The target was a DUF6504 domain-containing protein from Arthrobacter mobilis. Its binding site lay across a set of strands and their neighbouring loops, where nonpolar side chains sat among charged ones.

Target sequence: MTAMMQETTTAALDEPAEIRFGARGEPLAVRWRDRVWPVAGEVQHWFGRRPWWKAGLPGGRGRASLVETEFWRLPVRAAATSPLRTLELCRDPRTEGWRLAKVTDAA

Starting design, a helical minibinder of 90 residues: MSRRRERRLLLKRIQEFIELVEELLEEYEEEEEERHPEIARELRRILRSLERLESEVRKNSGASEDELFEAELRLVELLFEAADIVKRRR

Co-folded model of the target and the binder:
Amino acid sequence: MTAMMQETTTAALDEPAEIRFGARGEPLAVRWRDRVWPVAGEVQHWFGRRPWWKAGLPGGRGRASLVETEFWRLPVRAAATSPLRTLELCRDPRTEGWRLAKVTDAA
Amino acid sequence: MSRRRERRLLLKRIQEFIELVEELLEEYEEEEEERHPEIARELRRILRSLERLESEVRKNSGASEDELFEAELRLVELLFEAADIVKRRR
């Protein structure tokens, strides 16, 4: 099992970001910190559950409620020869924008 | 994927974005140009840039991986510019 492990570097973040989608709803690129990152590989898309207070929604009625939150995990690169980095983004329901939650760089 | 296949897909994507910008321009020229004439002007600039990019990619049948990546980057940058322009009027 250990021979199959890869070294990666992962940073947890909470920053605004933007995703541009193509005509079929496929993600094409991310803009983050005023840089554009074209998507360069297989994407993952899922909906997860978060407590409403972590999703930035107005308070619940005293019950811990989970809200469905949209996520994308996108491999991107800055140049044709650059190593891939993986961006994980989640939907921000207050702004209907995206938040970059995690960046993973290959070792 | 071969460079030829990548170039073909890029050209198709550029054409799809041209159609999107043309649709936005028609909306602005019909309903909004009197309020925001600068938006229509900027969208026309973006449309011209997309048309130039399409022509450049079409002419370069032997494009390298770097050239195709630069063209894709230019394409998505123009799309972000169009989105910024539209968002700013609101």

All structures and all shifts in binding were computed, not measured. The binder's third helix lay against the target's strands, around Ala29, Val36 and Pro38, while its first helix met target Arg24 and Leu28. Each mutant was made from, and compared with, the best design so far, called the baseline.

Leu79Met with Phe80Ala: predicted binding deteriorated sharply versus the starting design. Binder Leu79 had only grazed target Arg20, whereas Phe80 had rested against target Glu18, Arg20, Ala29, Val30, Arg31 and Val36. The mutant could not be placed reliably on the target, and the effects of its two changes could not be separated.

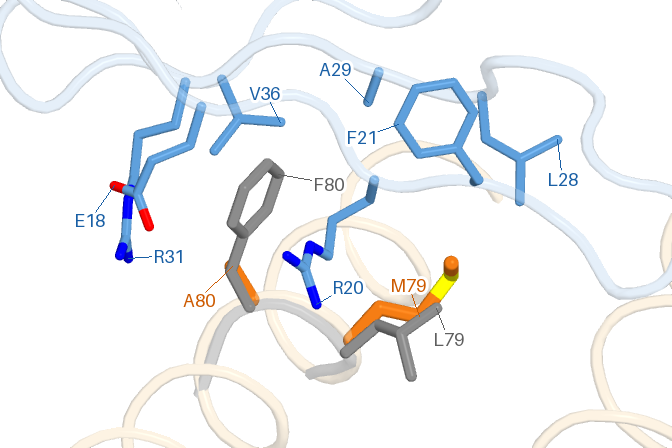
Phe80Ala and Leu79Met are overlaid on the baseline pose, with old side chains gray, new ones orange, and target residues, including Arg20 and Ala29, blue. Each close-up shows one of several predicted models, with close polar atoms joined by dashes; the description keeps to bonds found in a majority of the models.

If Phe80Leu was made, binding was likely to be much poorer, and no dependable model of the complex emerged. Leucine kept the position nonpolar but lacked the broad, flat ring, which suggested that hydrophobicity alone was insufficient.

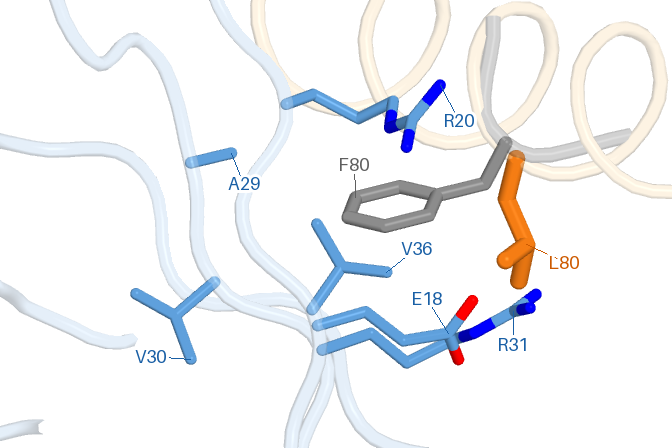
Phe80Leu is overlaid on the baseline pose near target Ala29, Val30 and Val36.

The Phe80Val mutant's predicted affinity decreased greatly, and its placement was uncertain. Valine, short and branched near the backbone, probably could not span the surface that the ring had covered.

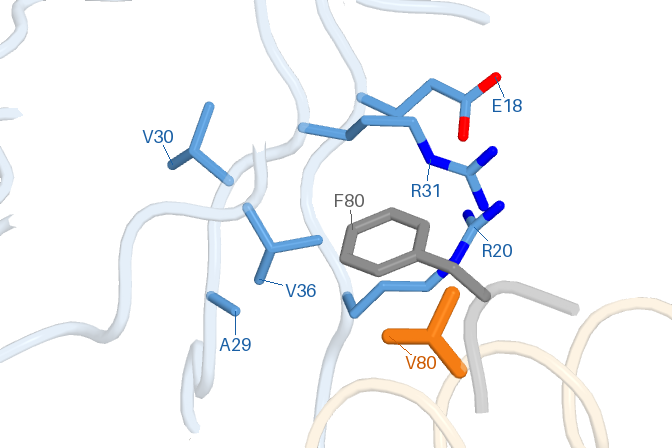
Phe80Val is shown with target Arg20, Ala29 and Arg31.

The Leu79Ala mutant was expected to bind more tightly than the baseline. Alanine packed against target Arg20, which leucine had merely brushed, and binder Glu16 gained contact with target Ala23. The smaller side chain may have let the helix settle closer. This mutant became the baseline.

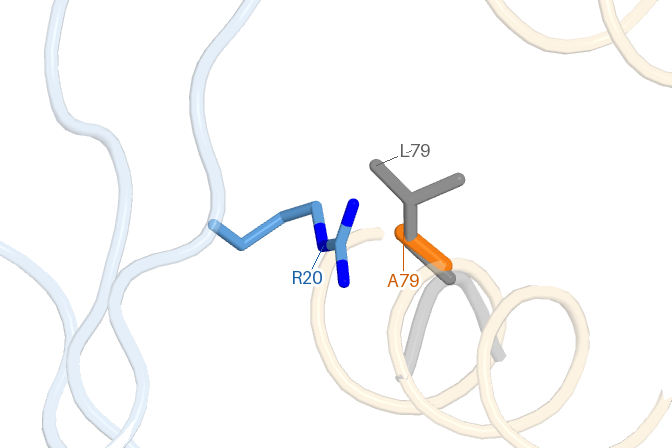
Leu79Ala is shown beside target Arg20.

Phe80Trp rendered the binder far less potent in predicted binding. Tryptophan touched the same target residues as phenylalanine, but binder Lys87 lost its salt bridge to target Glu18, and binder Glu16 left target Ala23 for Arg24 and the like-charged Glu26. The larger ring seemed to fit only by disturbing other parts of the interface.

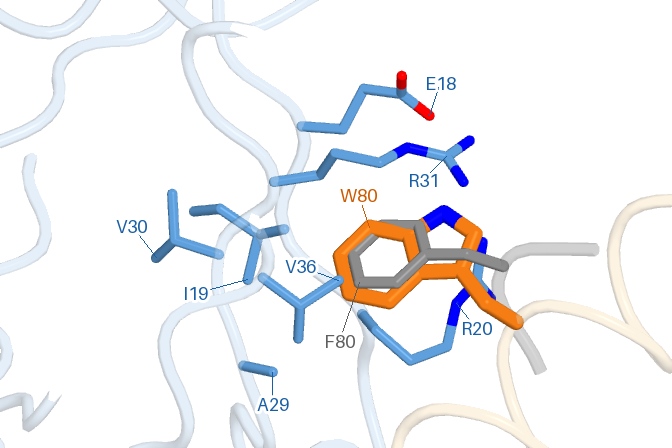
Phe80Trp is shown with target Glu18, Arg20, Arg31 and Val36.

Leu75Phe strengthened predicted binding. Leucine had made no steady contact with the target, whereas phenylalanine reached target Leu28, plausibly burying more nonpolar surface. Binder Glu72 also gained contact with target Pro38, while binder Glu16 traded packing against target Ala23 for Arg24 and approached Glu26. The change joined Leu79Ala in the baseline.

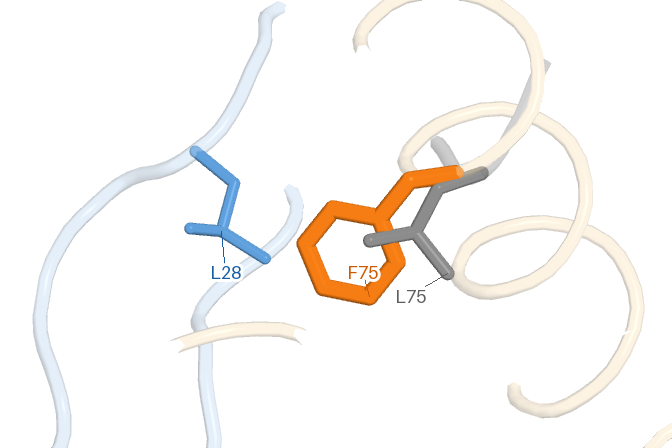
Leu75Phe is shown beside target Leu28.

Phe80Gln: computed binding deteriorated greatly versus the baseline, with no convincing bound arrangement. A flexible, polar amide was probably a poor partner for target Ala29, Val30 and Val36, which the ring had covered.

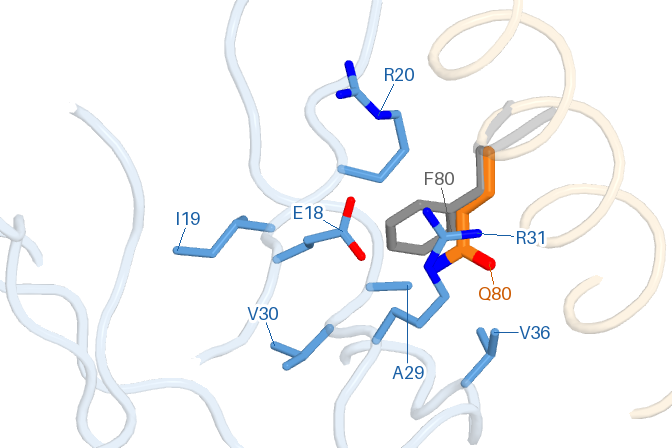
Phe80Gln is overlaid on the baseline pose near target Ala29, Val30 and Val36.

If Glu16Lys was made, binding was predicted to be poorer. Glutamate had packed against target Arg24 and formed a salt bridge with it, but lysine only skimmed target Ala23. Losing that pairing apparently outweighed any relief from repulsion by target Glu26.

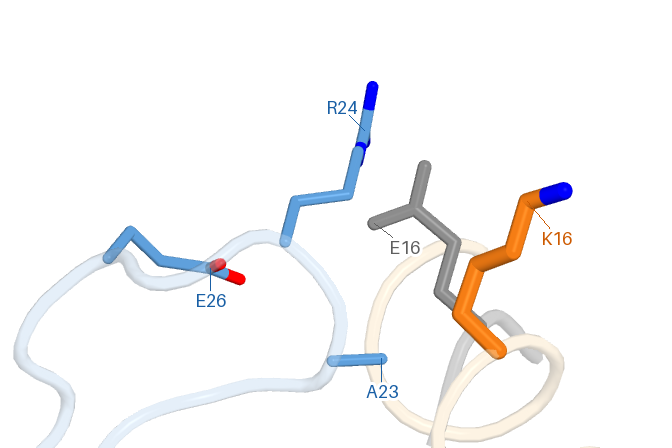
Glu16Lys is shown with target Ala23, Arg24 and Glu26.

With Phe69His and Lys87Arg together, modelled affinity decreased steeply, and the binder had no reliable placement. Binder Phe69 had lain against target Pro38 and the target loop from Arg77 to Ala80, while binder Lys87 had paired with target Glu18. Since arginine preserved the charge, the smaller, more polar histidine was the likelier cause, although neither change was tested alone.

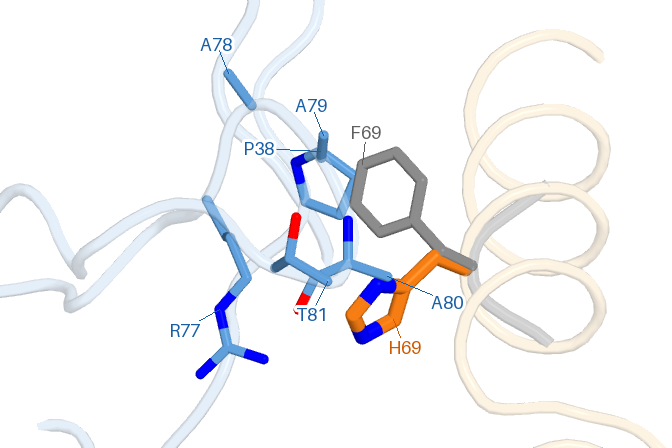
Phe69His is overlaid on the baseline pose near target Pro38 and Arg77 to Thr81.

The Phe80Glu mutant was expected to bind far less tightly than the baseline, and its bound position remained unresolved. In place of the ring, a carboxylate would probably have been costly to bury, particularly near target Glu18.

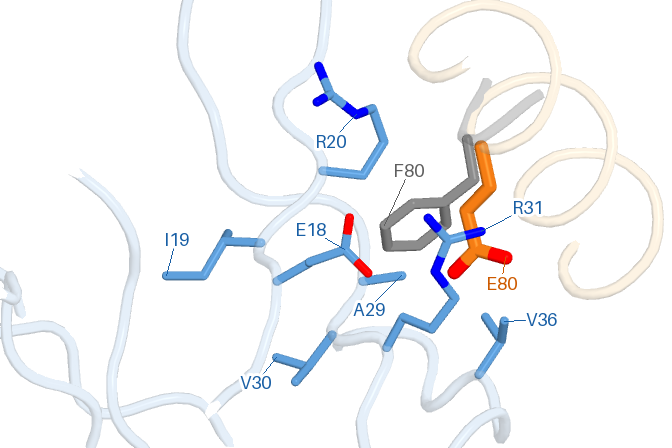
Phe80Glu is overlaid on the baseline pose near target Glu18, Arg20 and Arg31.

Phe80Ala with Ala83Leu made the design a much weaker binder in the prediction, which offered no trustworthy complex. Binder Ala83 had lightly touched target Arg20. Adding bulk there, a helical turn from position 80, evidently did not make up for removing the ring.

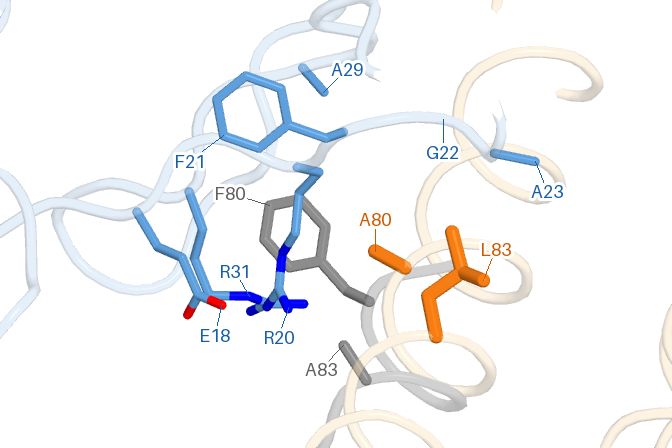
Phe80Ala and Ala83Leu are shown with target Glu18, Arg20 and Ala29.

Phe69Asn with Glu72Leu greatly weakened computed binding and left the docking uncertain. Both original binder residues had contacted target Pro38. Replacing the ring with a small amide may have undone that packing, but the leucine could also have contributed.

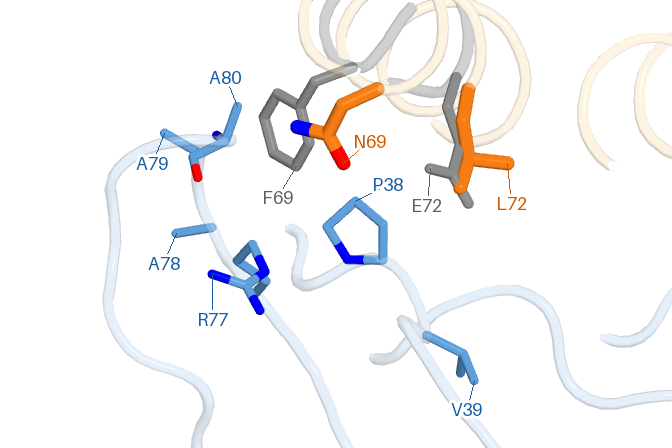
Phe69Asn and Glu72Leu are shown with target Pro38, Val39 and Arg77 to Ala80.

Phe75Trp: predicted binding deteriorated versus the baseline. Tryptophan still met target Leu28, and binder Glu77 gained contact with target Val36, but binder Glu16 and Glu72 lost their packing against target Arg24 and Pro38, respectively. Phenylalanine appeared large enough to reach the target without displacing other contacts.

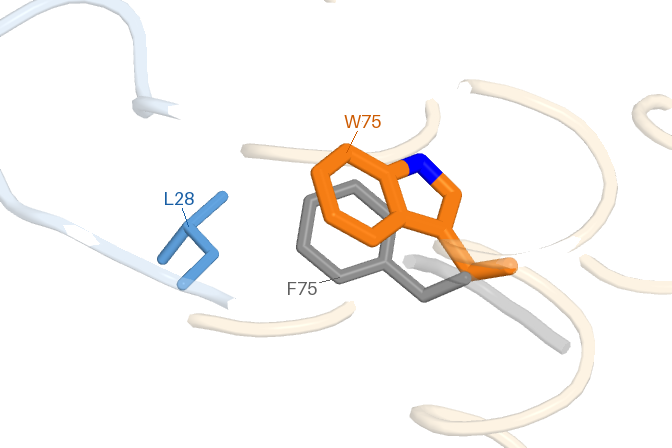
Phe75Trp is shown beside target Leu28.

If Phe69Val and Ala79Thr were made together, binding was expected to be far poorer. No credible complex was obtained. Valine may have fallen short of the target loop that the ring had touched, and threonine may have crowded target Arg20. Both residues also tend to disfavor helices, so the cause remained ambiguous.

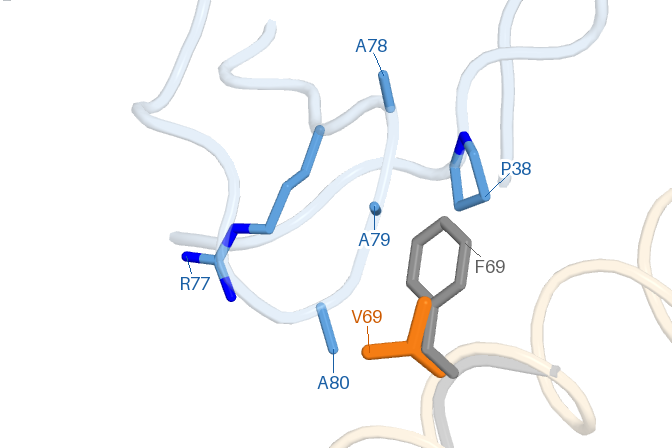
Phe69Val is overlaid on the baseline pose near target Pro38 and Arg77 to Ala80.

With Glu72Asp and Phe80Ser, predicted affinity decreased markedly, and the binder found no well-defined position. The first change shortened a side chain that had touched target Pro38, and the second replaced the ring with a small polar group. Earlier mutants suggested that losing the ring was sufficient, leaving the aspartate's effect unknown.

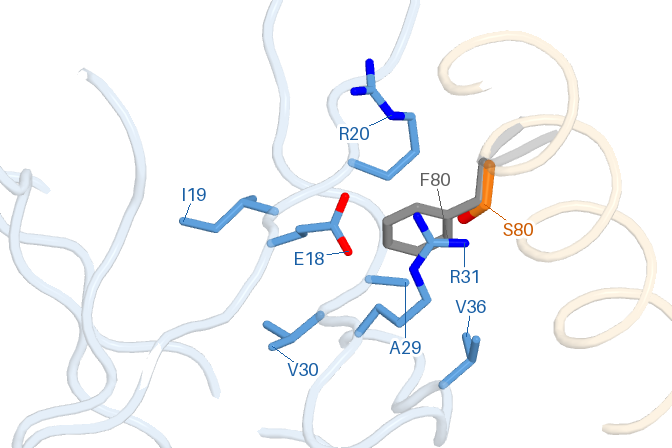
Phe80Ser is overlaid on the baseline pose near target Ala29, Arg31 and Val36.

The Phe80Tyr mutant was predicted to bind much less tightly than the baseline and could not be docked with confidence. Tyrosine added only a hydroxyl, so the surface around the ring's tip probably lacked either room for it or a suitable hydrogen-bonding partner.

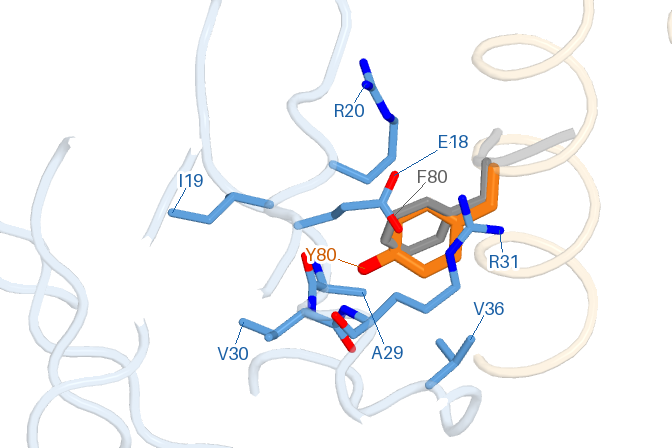
Phe80Tyr is overlaid on the baseline pose near target Glu18, Ile19, Arg20 and Val30.

Glu16Asp with Leu73Met rendered the binder more potent in modelled binding. The shorter aspartate kept the packing and salt bridge with target Arg24 but no longer lay close to target Glu26. Methionine, like leucine, rested against target Val36 and Pro38. Reduced repulsion, more adaptable packing or both could have explained the gain, and both changes entered the baseline.

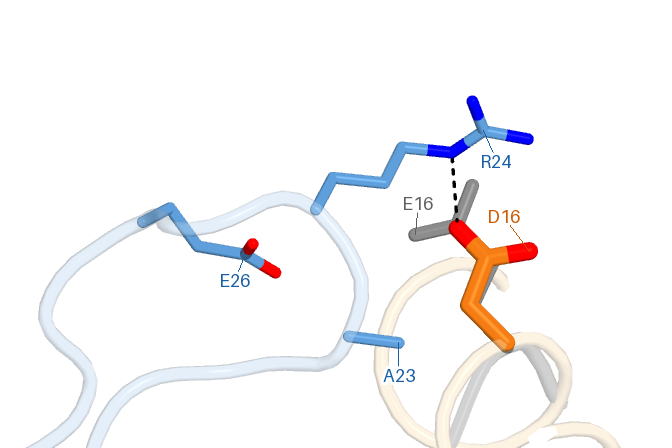
Glu16Asp is shown with target Ala23, Arg24 and Glu26.

Ala79Glu severely weakened predicted binding. Glutamate still touched target Arg20 but formed no salt bridge with it. Binder Val76 and Glu77 gained contact with target Val36, while binder Arg13 and Asp16 lost their salt bridges to target Glu26 and Arg24, respectively. The longer side chain may have tilted the first helix away from that loop.

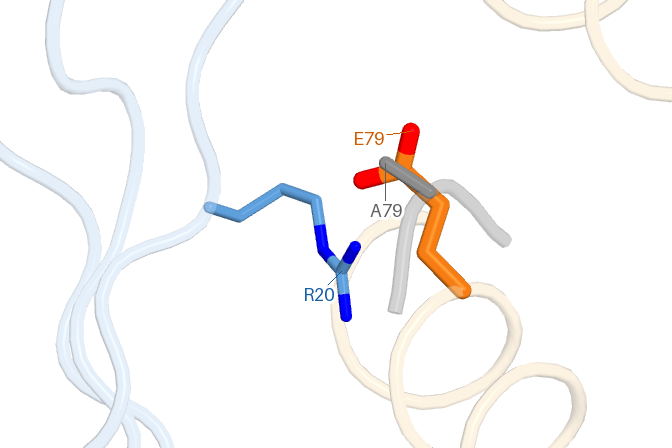
Ala79Glu is shown beside target Arg20.

Leu20Gln: computed binding deteriorated versus the baseline. Both side chains packed against target Ala23, so the contacts alone did not explain the loss, though a nonpolar leucine plausibly suited that methyl group better.

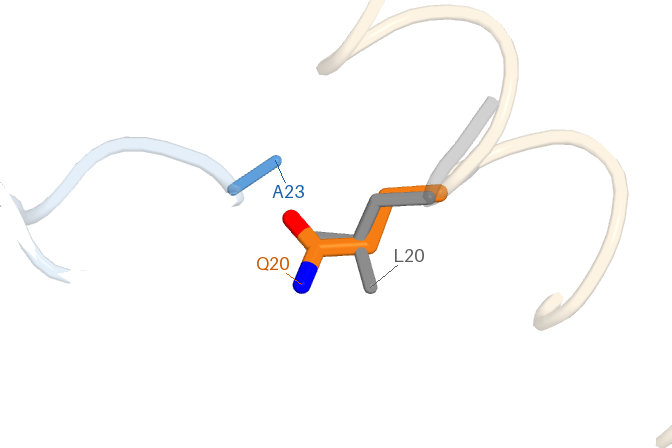
Leu20Gln is shown beside target Ala23.

The best design therefore carried Glu16Asp, Leu73Met, Leu75Phe and Leu79Ala. It was predicted to bind far better than the starting design, and its interface was modelled with confidence.

Final sequence: MSRRRERRLLLKRIQDFIELVEELLEEYEEEEEERHPEIARELRRILRSLERLESEVRKNSGASEDELFEAEMRFVELAFEAADIVKRRR

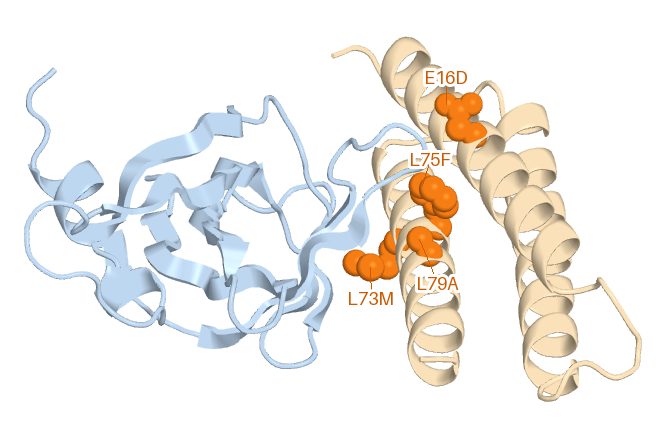
The final complex is shown with the target pale blue, the binder pale orange and the side chains that differ from the start as orange spheres.

Above all, the predictions favored phenylalanine at binder position 80, against the target strands around Ala29 and Val36. Smaller, polar, charged and even other aromatic replacements all fared far worse. Binder Phe69 appeared to be a second anchor, against target Pro38 and the adjacent loop, although it was never changed alone. Between these anchors, the models preferred phenylalanine at position 75 to reach target Leu28, and a small alanine at position 79 beside target Arg20.

On the binder's first helix, the predictions favored a nonpolar leucine at position 20 against target Ala23 and an acid at position 16 to pair with target Arg24. Aspartate there, together with methionine at binder position 73, gave the best result. The substitutions to avoid, by these predictions, were any that removed an anchor, a positive charge at 16, a polar amide at 20, an oversized ring at 75 and a long side chain at 79.